# A three-helix minibinder against ribosomal protein uS7c

The target, small ribosomal subunit protein uS7c from *Pleurastrum terricola*: MSRRRTPKKRVIAPDALYNSVLVHTIVNHLMKKGKKSLAYMMFYETLSEIKQKTEQDPLEVIQKAVNNVRPLVIVKSRRVSGSTRQVPLSVDYEIGVALAIRWILAACRKRVGKSMISKMTNEFLDASKNIGNAIRKKDEIAKMAQANRAYARF

The starting binder, 64 residues long: MDGLSKEEAKNEAVKMFKGAVKAYKKDESEKNERRMAETAEEVEYYMNKFGITYEEVGAAYVAQ

The predicted pose of the binder on its target:
Amino acid sequence: MSRRRTPKKRVIAPDALYNSVLVHTIVNHLMKKGKKSLAYMMFYETLSEIKQKTEQDPLEVIQKAVNNVRPLVIVKSRRVSGSTRQVPLSVDYEIGVALAIRWILAACRKRVGKSMISKMTNEFLDASKNIGNAIRKKDEIAKMAQANRAYARF
Amino acid sequence: MDGLSKEEAKNEAVKMFKGAVKAYKKDESEKNERRMAETAEEVEYYMNKFGITYEEVGAAYVAQ
Repeated sequence: MSRRRTPKKRVIAPDALYNSVLVHTIVNHLMKKGKKSLAYMMFYETLSEIKQKTEQDPLEVIQKAVNNVRPLVIVKSRRVSGSTRQVPLSVDYEIGVALAIRWILAACRKRVGKSMISKMTNEFLDASKNIGNAIRKKDEIAKMAQANRAYARF
Repeated sequence: MDGLSKEEAKNEAVKMFKGAVKAYKKDESEKNERRMAETAEEVEYYMNKFGITYEEVGAAYVAQ
């Protein structure tokens, strides 16, 4: 973990530090066997591919993808009067971001065909357009939460 | 590499990363994954020597 704090004051642009935190979080979820450098290389090539395909700032694409997938609600299995029910729970921002990243990367791993880098490129692009497998996962959870709204405590 | 400025070292790090990634994308075998990780570690040693961050390398990587 970086003891990361800029001594002076960091932020030249308000979202520059935010983008670094987002990148770090994604790399940590991508990382296998403690190989942080490998995860960074894979992710930077993913950003490069996104830039080439969209001619946009790839970090903005990544941010939009994560925001689109980020849930406001999840469900948990609970026993209610002898029945197992999916009980809705609200999700704060930081937990929602972590879930979004997890669902995006899981969706990448389930894609068929080419390299993991290409899979990440395509899934992040799709998620930024509010489509794709990670978005379908979010929508599935949202539908379950709505169907069980009677059990919600919010 | 020892006689480089920080900026030149950063550009060389990007070149090394791009080379390793090119091989890995062609064949994602465990062997090439290990080679990519080893290259990344070598570049990280370099980055530490010159005070270059991953954020700086990443920005340069995407820009080139």

The site centered on a target helix bearing Ser37, Leu38, Tyr40, Met41, Tyr44, Glu45, Leu47, Ser48 and Lys51. Target Pro58 lay toward one end, and the segment from Lys114 to Lys119 formed a flank.

All structures were computed, and every verdict reflects a predicted interface score, not a measured affinity. Each mutant was made from and compared with the parent, the best design up to that point.

## The central helix and its flank

Tyr61Val was predicted to be tolerated, scoring about the same as the parent. The binder's tyrosine had packed against target Tyr44, Glu45 and Ser48 and hydrogen-bonded to Glu45, whereas valine only grazed them. A new salt bridge from binder Lys18 to Glu45 may have compensated. The parent kept Tyr61.

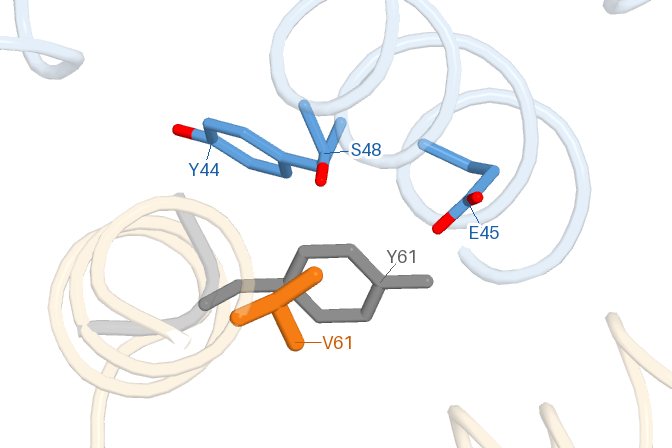
Tyr61Val beside target Tyr44, Glu45 and Ser48, with the old side chain gray, the new one orange and target residues blue. In every panel, a dashed line is a polar contact in that particular model; only those that persist from model to model count as bonds in the text.

Ser29Glu + Met36Leu + Tyr54Phe weakened predicted binding and was discarded. Phe54 still lay against target Ser37 and Tyr40 but, lacking a hydroxyl, made no hydrogen bond to Ser37; a backbone hydrogen bond with target Tyr44 also disappeared. Leu36 gave up methionine's packing on target Met41, and Glu29 found no steady partner. The lost bonds were a plausible cause, though not an isolated one.

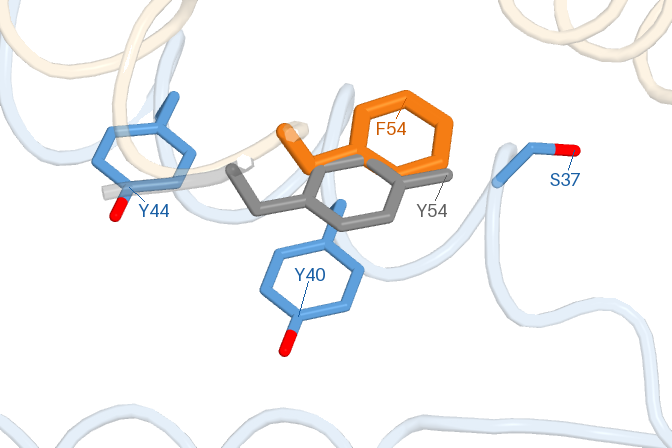
Tyr54Phe with target Ser37, Tyr40 and Tyr44.

Glu28Ser was favored by the calculation and became the parent. In this binder loop, glutamate had hydrogen-bonded to the backbone of target Met116. Serine bonded to the backbone of target Lys114 instead and stayed against Ser115, which binder Tyr24 now also reached. The shorter side chain may have let the loop settle more snugly.

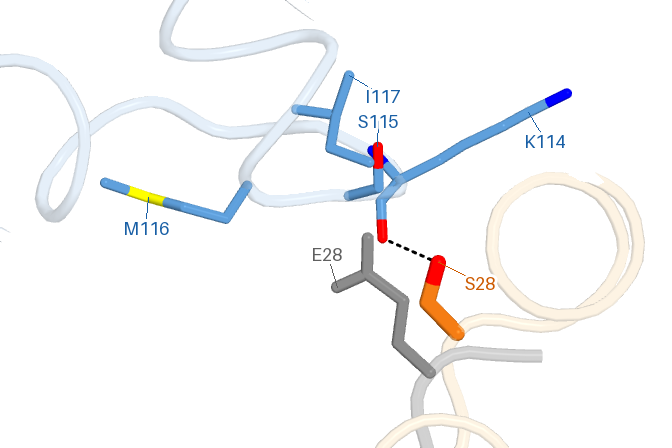
Glu28Ser with target Lys114, Ser115, Met116 and Ile117.

## The surface around target Leu38 and Met41

Val21Leu + Met36Trp + Ala40Trp was computed to be highly unfavorable. Leu21 preserved valine's contacts, but Trp36 lost target Met42, and Trp40 reached target Met41 while losing a backbone hydrogen bond with Ser37. The binder shifted, and its Lys25 no longer paired with target Glu49. Two large rings were probably more than this surface could accommodate.

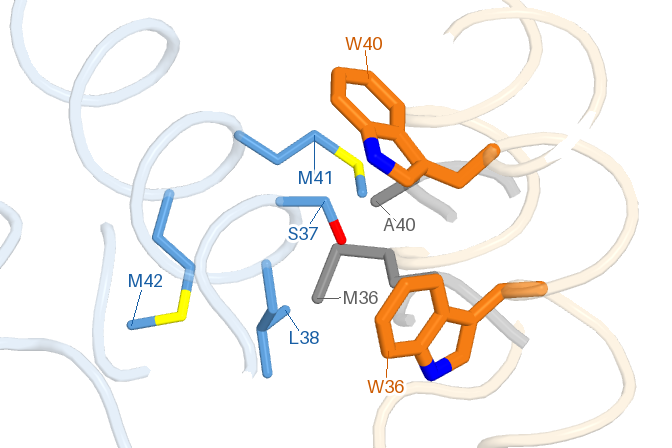
Ala40Trp and Met36Trp with target Ser37, Leu38, Met41 and Met42.

Ala13Leu + Val57Tyr strengthened predicted binding, and both mutations were carried forward. Val57 had scarcely reached target Tyr44, whereas tyrosine packed against both it and Met41. Binder Val43 also gained contact with Met41 as Val21 and Met36 lost it. Position 13 had no steady target contact either way, so the new ring was the likelier contributor, although Leu13 could have acted through the fold.

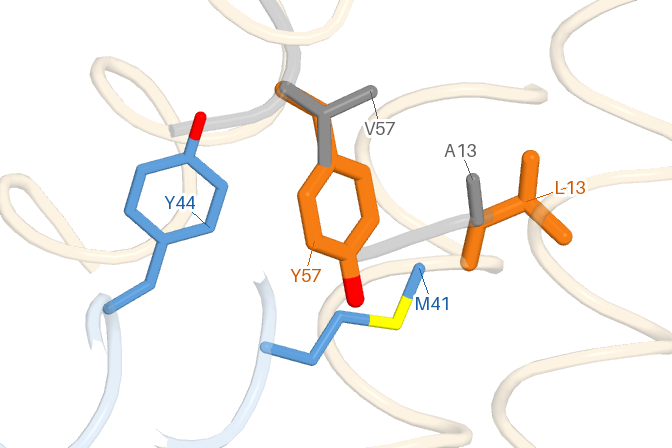
Val57Tyr and Ala13Leu, with target Met41 and Tyr44.

Lys18Gln + Met36Leu + Val43Leu was neutral by the score, and the parent stood. Leu36 sat more firmly on target Leu38 than methionine had, Leu43 maintained the contact with target Met41, and Gln18 lost a faint touch on target Ser48. Binder Phe17 left Leu38, so the changes in nonpolar packing may have canceled out.

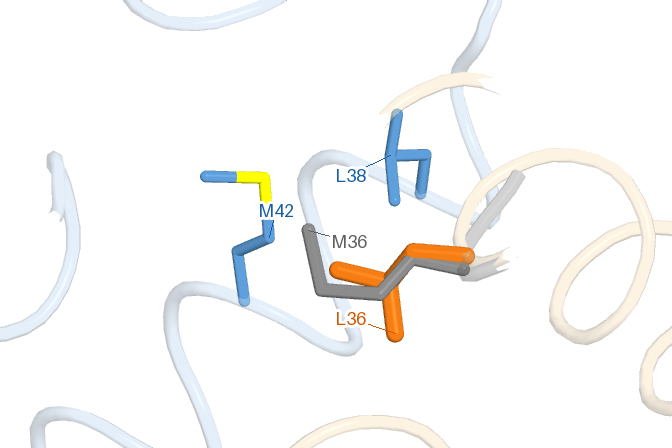
Met36Leu with target Leu38 and Met42.

For Lys10Ile + Glu41Asp, predicted binding was essentially unchanged, and neither mutation was kept. Binder position 10 had no steady target contact before or after. Asp41 hydrogen-bonded to target Ser37, which glutamate had only brushed. Such a bond may gain little because both partners must give up bonds to water.

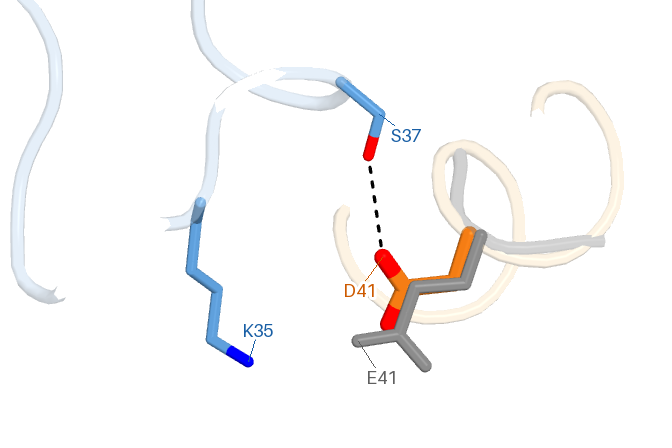
Glu41Asp with target Lys35 and Ser37.

## The basic flank and the Leu47–Pro58 patch

Asp27Leu + Ser29Glu + Met36Leu was superior by the score and became the parent. Ser29 had made no steady contact, but Glu29 lay along target Lys114 and formed a salt bridge with Lys119. Leu27 lightly met Lys114, and Leu36 only skimmed target Leu38 and Ile117. Binder Lys18 gained a hydrogen bond to target Ser48, while Lys25 lost its salt bridge to Glu45. Charge pairing was an attractive explanation, but Glu29 had found no partner in the earlier mutant, so its value probably depended on the surrounding residues.

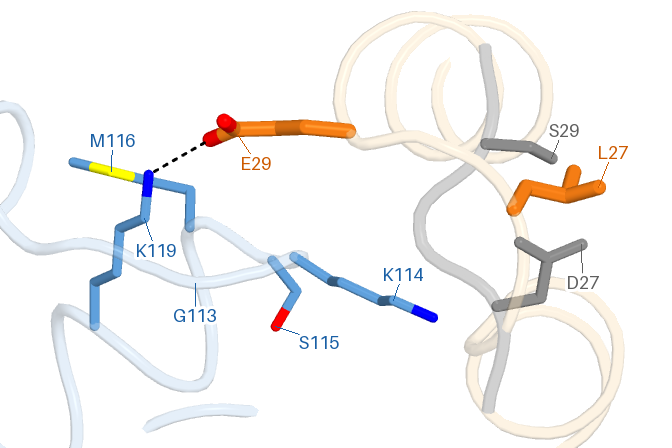
Ser29Glu and Asp27Leu near target Lys114, Ser115 and Lys119, with the old binder laid onto the new pose.

Glu29Tyr + Leu36Val + Val62Leu made predicted binding much weaker. Tyr29 could not form the salt bridge and barely reached target Lys114, while Val36 remained marginal. Leu62 retained valine's packing on target Leu47 and Pro58 and its backbone hydrogen bond with Lys51, and added Tyr44 and Ser48. Those extra contacts did not rescue the mutant, in which binder Tyr54 also lost its backbone bond with Tyr44.

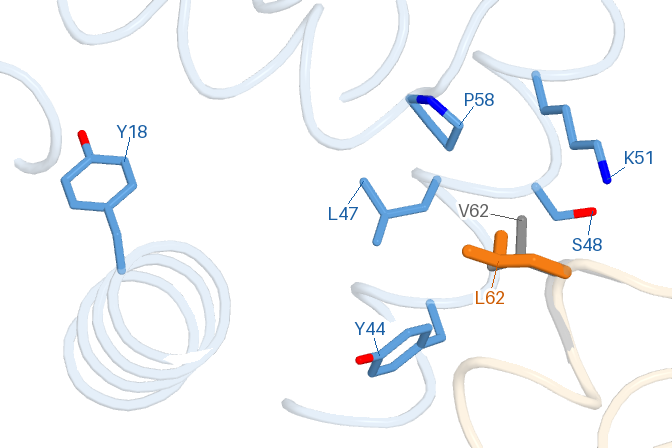
Val62Leu with target Tyr44, Leu47, Ser48, Lys51 and Pro58.

## Target Tyr44 and its neighbors

Glu41Lys + Tyr57Leu was disfavored by the calculation. Lys41, like glutamate, hardly met target Ser37, but Leu57 made no steady contact where tyrosine had covered target Met41 and Tyr44. The binder moved, and its Glu29 parted from target Lys119. Loss of the ring was the likelier cause, though the charge reversal could have contributed.

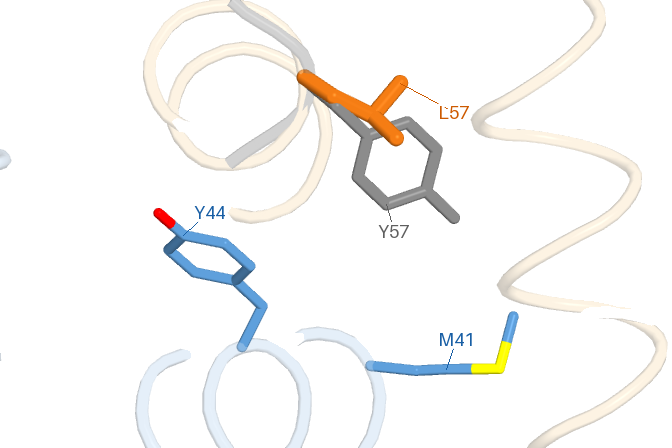
Tyr57Leu with target Met41 and Tyr44.

Val43Ala + Glu44Leu + Tyr57Phe was predicted to be tolerated, without displacing the parent. Phe57 packed on target Met41 and Tyr44 as tyrosine had, Ala43 still met Met41, and Leu44 stayed against target Ser37. Together with the leucine mutant, this suggested that the ring at position 57 mattered more than its hydroxyl.

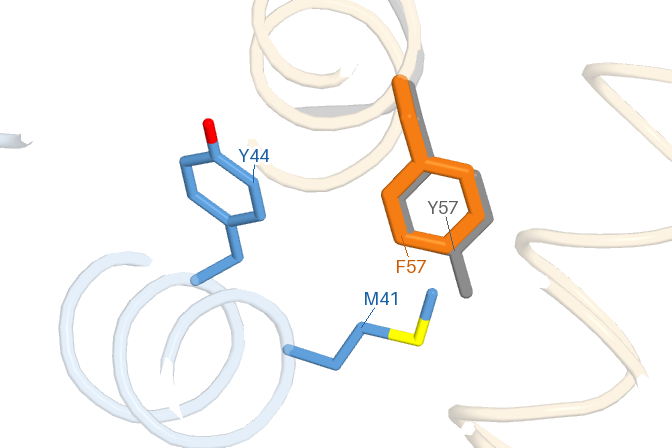
Tyr57Phe with target Met41 and Tyr44.

Val62Pro alone was predicted to be severely damaging. Proline kept target Leu47 and reached Ser48, but lost Pro58 and the backbone hydrogen bond with Lys51. The distant salt bridge from binder Glu29 vanished too. Proline lacks an amide hydrogen and may have distorted the end of the binder's third helix.

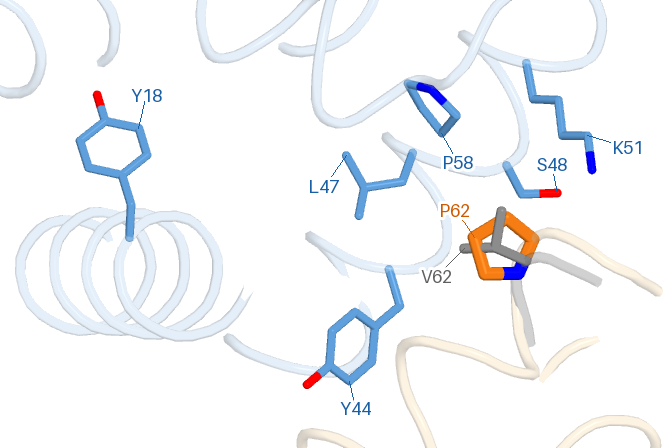
Val62Pro with target Leu47, Ser48, Lys51 and Pro58.

Ala59Ser left the score about level and was not adopted. Alanine had no steady target contact, while serine hydrogen-bonded to the backbone of target Pro14. As with Asp41, an added peripheral bond brought no clear predicted benefit.

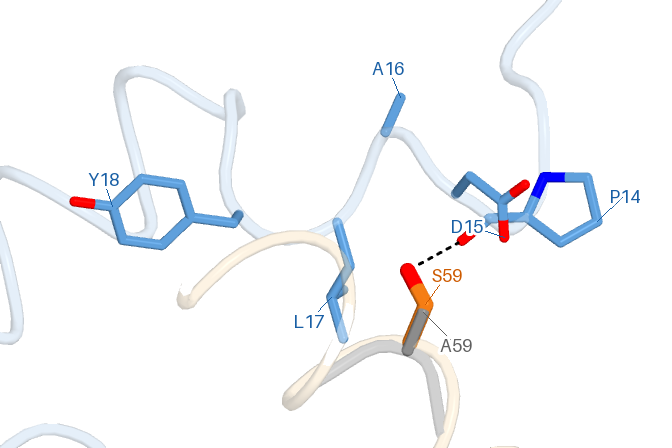
Ala59Ser beside target Pro14 through Tyr18.

Glu41Lys + Tyr57Trp + Val62Tyr was far inferior by the score. Lys41 remained marginal and Trp57 still covered target Met41 and Tyr44. Tyr62, however, traded target Leu47 and the Lys51 hydrogen bond for contact with Tyr44, keeping Pro58. The binder shifted, perhaps crowded by the larger rings, whose separate effects were unresolved.

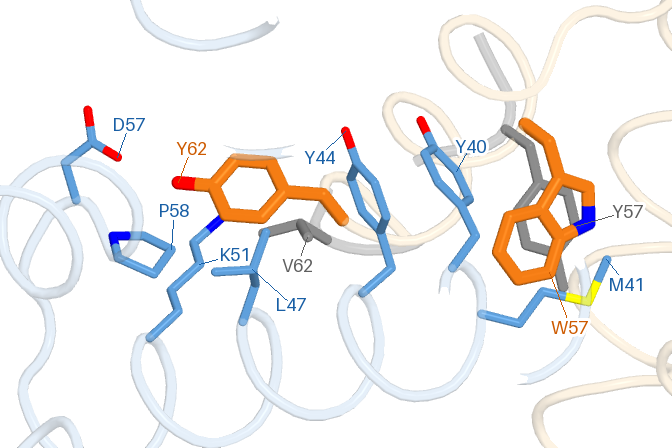
Val62Tyr and Tyr57Trp with target Met41, Tyr44, Leu47, Lys51 and Pro58.

## The two ends of the central helix

With Ala37Ile + Val62Gln, predicted binding was much weaker. Binder residue 37 moved from target Leu38 to Lys35. Gln62 hydrogen-bonded to the backbone at target Tyr44 and to Ser48, but abandoned Pro58 and Lys51, and binder Glu29 lost its salt bridge. The new polar bonds apparently could not replace the compact nonpolar fit of alanine and valine.

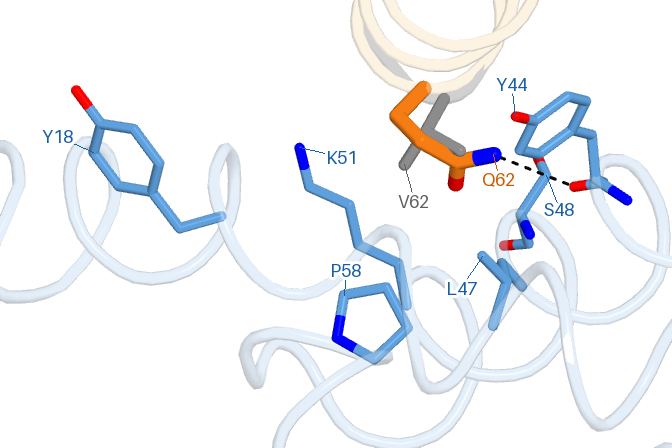
Val62Gln with target Tyr44, Leu47, Ser48, Lys51 and Pro58.

Leu36Glu + Ala40Asp was computed to be strongly unfavorable. No reliable binding mode emerged, so new contacts could not be assigned. In the parent, Ala40 had rested on target Ser37 and Leu38, with Leu36 just reaching Leu38 and Ile117. Carboxylates facing this largely nonpolar surface would probably lose water without finding charged partners.

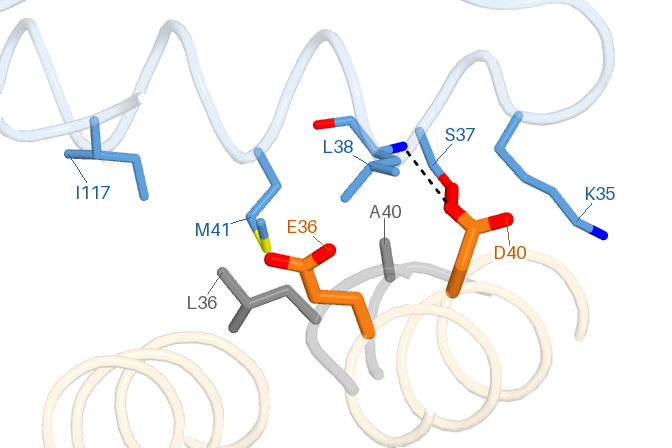
Ala40Asp and Leu36Glu with target Ser37, Leu38, Met41 and Ile117.

## What the target asks of a binder

The best design carried Ala13Leu + Asp27Leu + Glu28Ser + Ser29Glu + Met36Leu + Val57Tyr. It was far superior to the start by the score, and its interface was predicted with confidence.

Its sequence: MDGLSKEEAKNELVKMFKGAVKAYKKLSEEKNERRLAETAEEVEYYMNKFGITYEEYGAAYVAQ

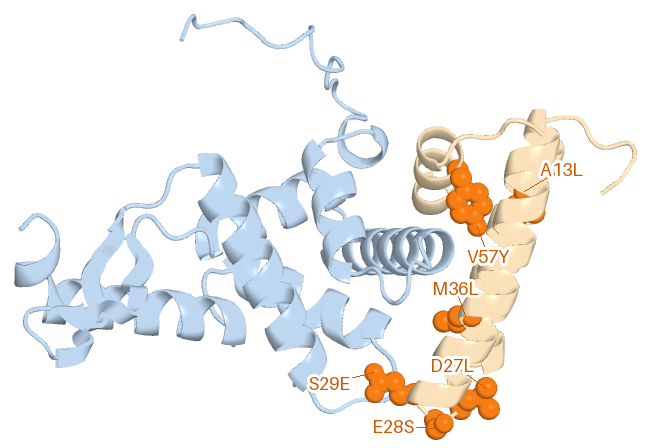
The final complex, with the target pale blue, the binder pale orange and side chains that differ from the start as orange spheres.

The predictions favored nonpolar cover for target Met41 and Tyr44, with tyrosine or phenylalanine at binder position 57 and Phe17 and Val43 also against Met41. Binder Tyr54 lay across target Ser37 and Tyr40, and Val62 fitted Leu47 and Pro58 while its backbone bonded to Lys51. Every mutant that replaced Val62 scored far lower, although only proline was tested alone. Binder Tyr61, despite its broad contacts, could give way to valine.

Near the target's basic flank, the calculations favored serine at binder position 28 and, alongside Leu27 and Leu36, glutamate at 29 to pair with Lys119. Against target Ser37 and Leu38, they preferred to keep binder positions 37 and 40 small and 36 aliphatic. They disfavored paired tryptophans or acids at 36 and 40, and gave no clear reward for extra hydrogen bonds at the rim.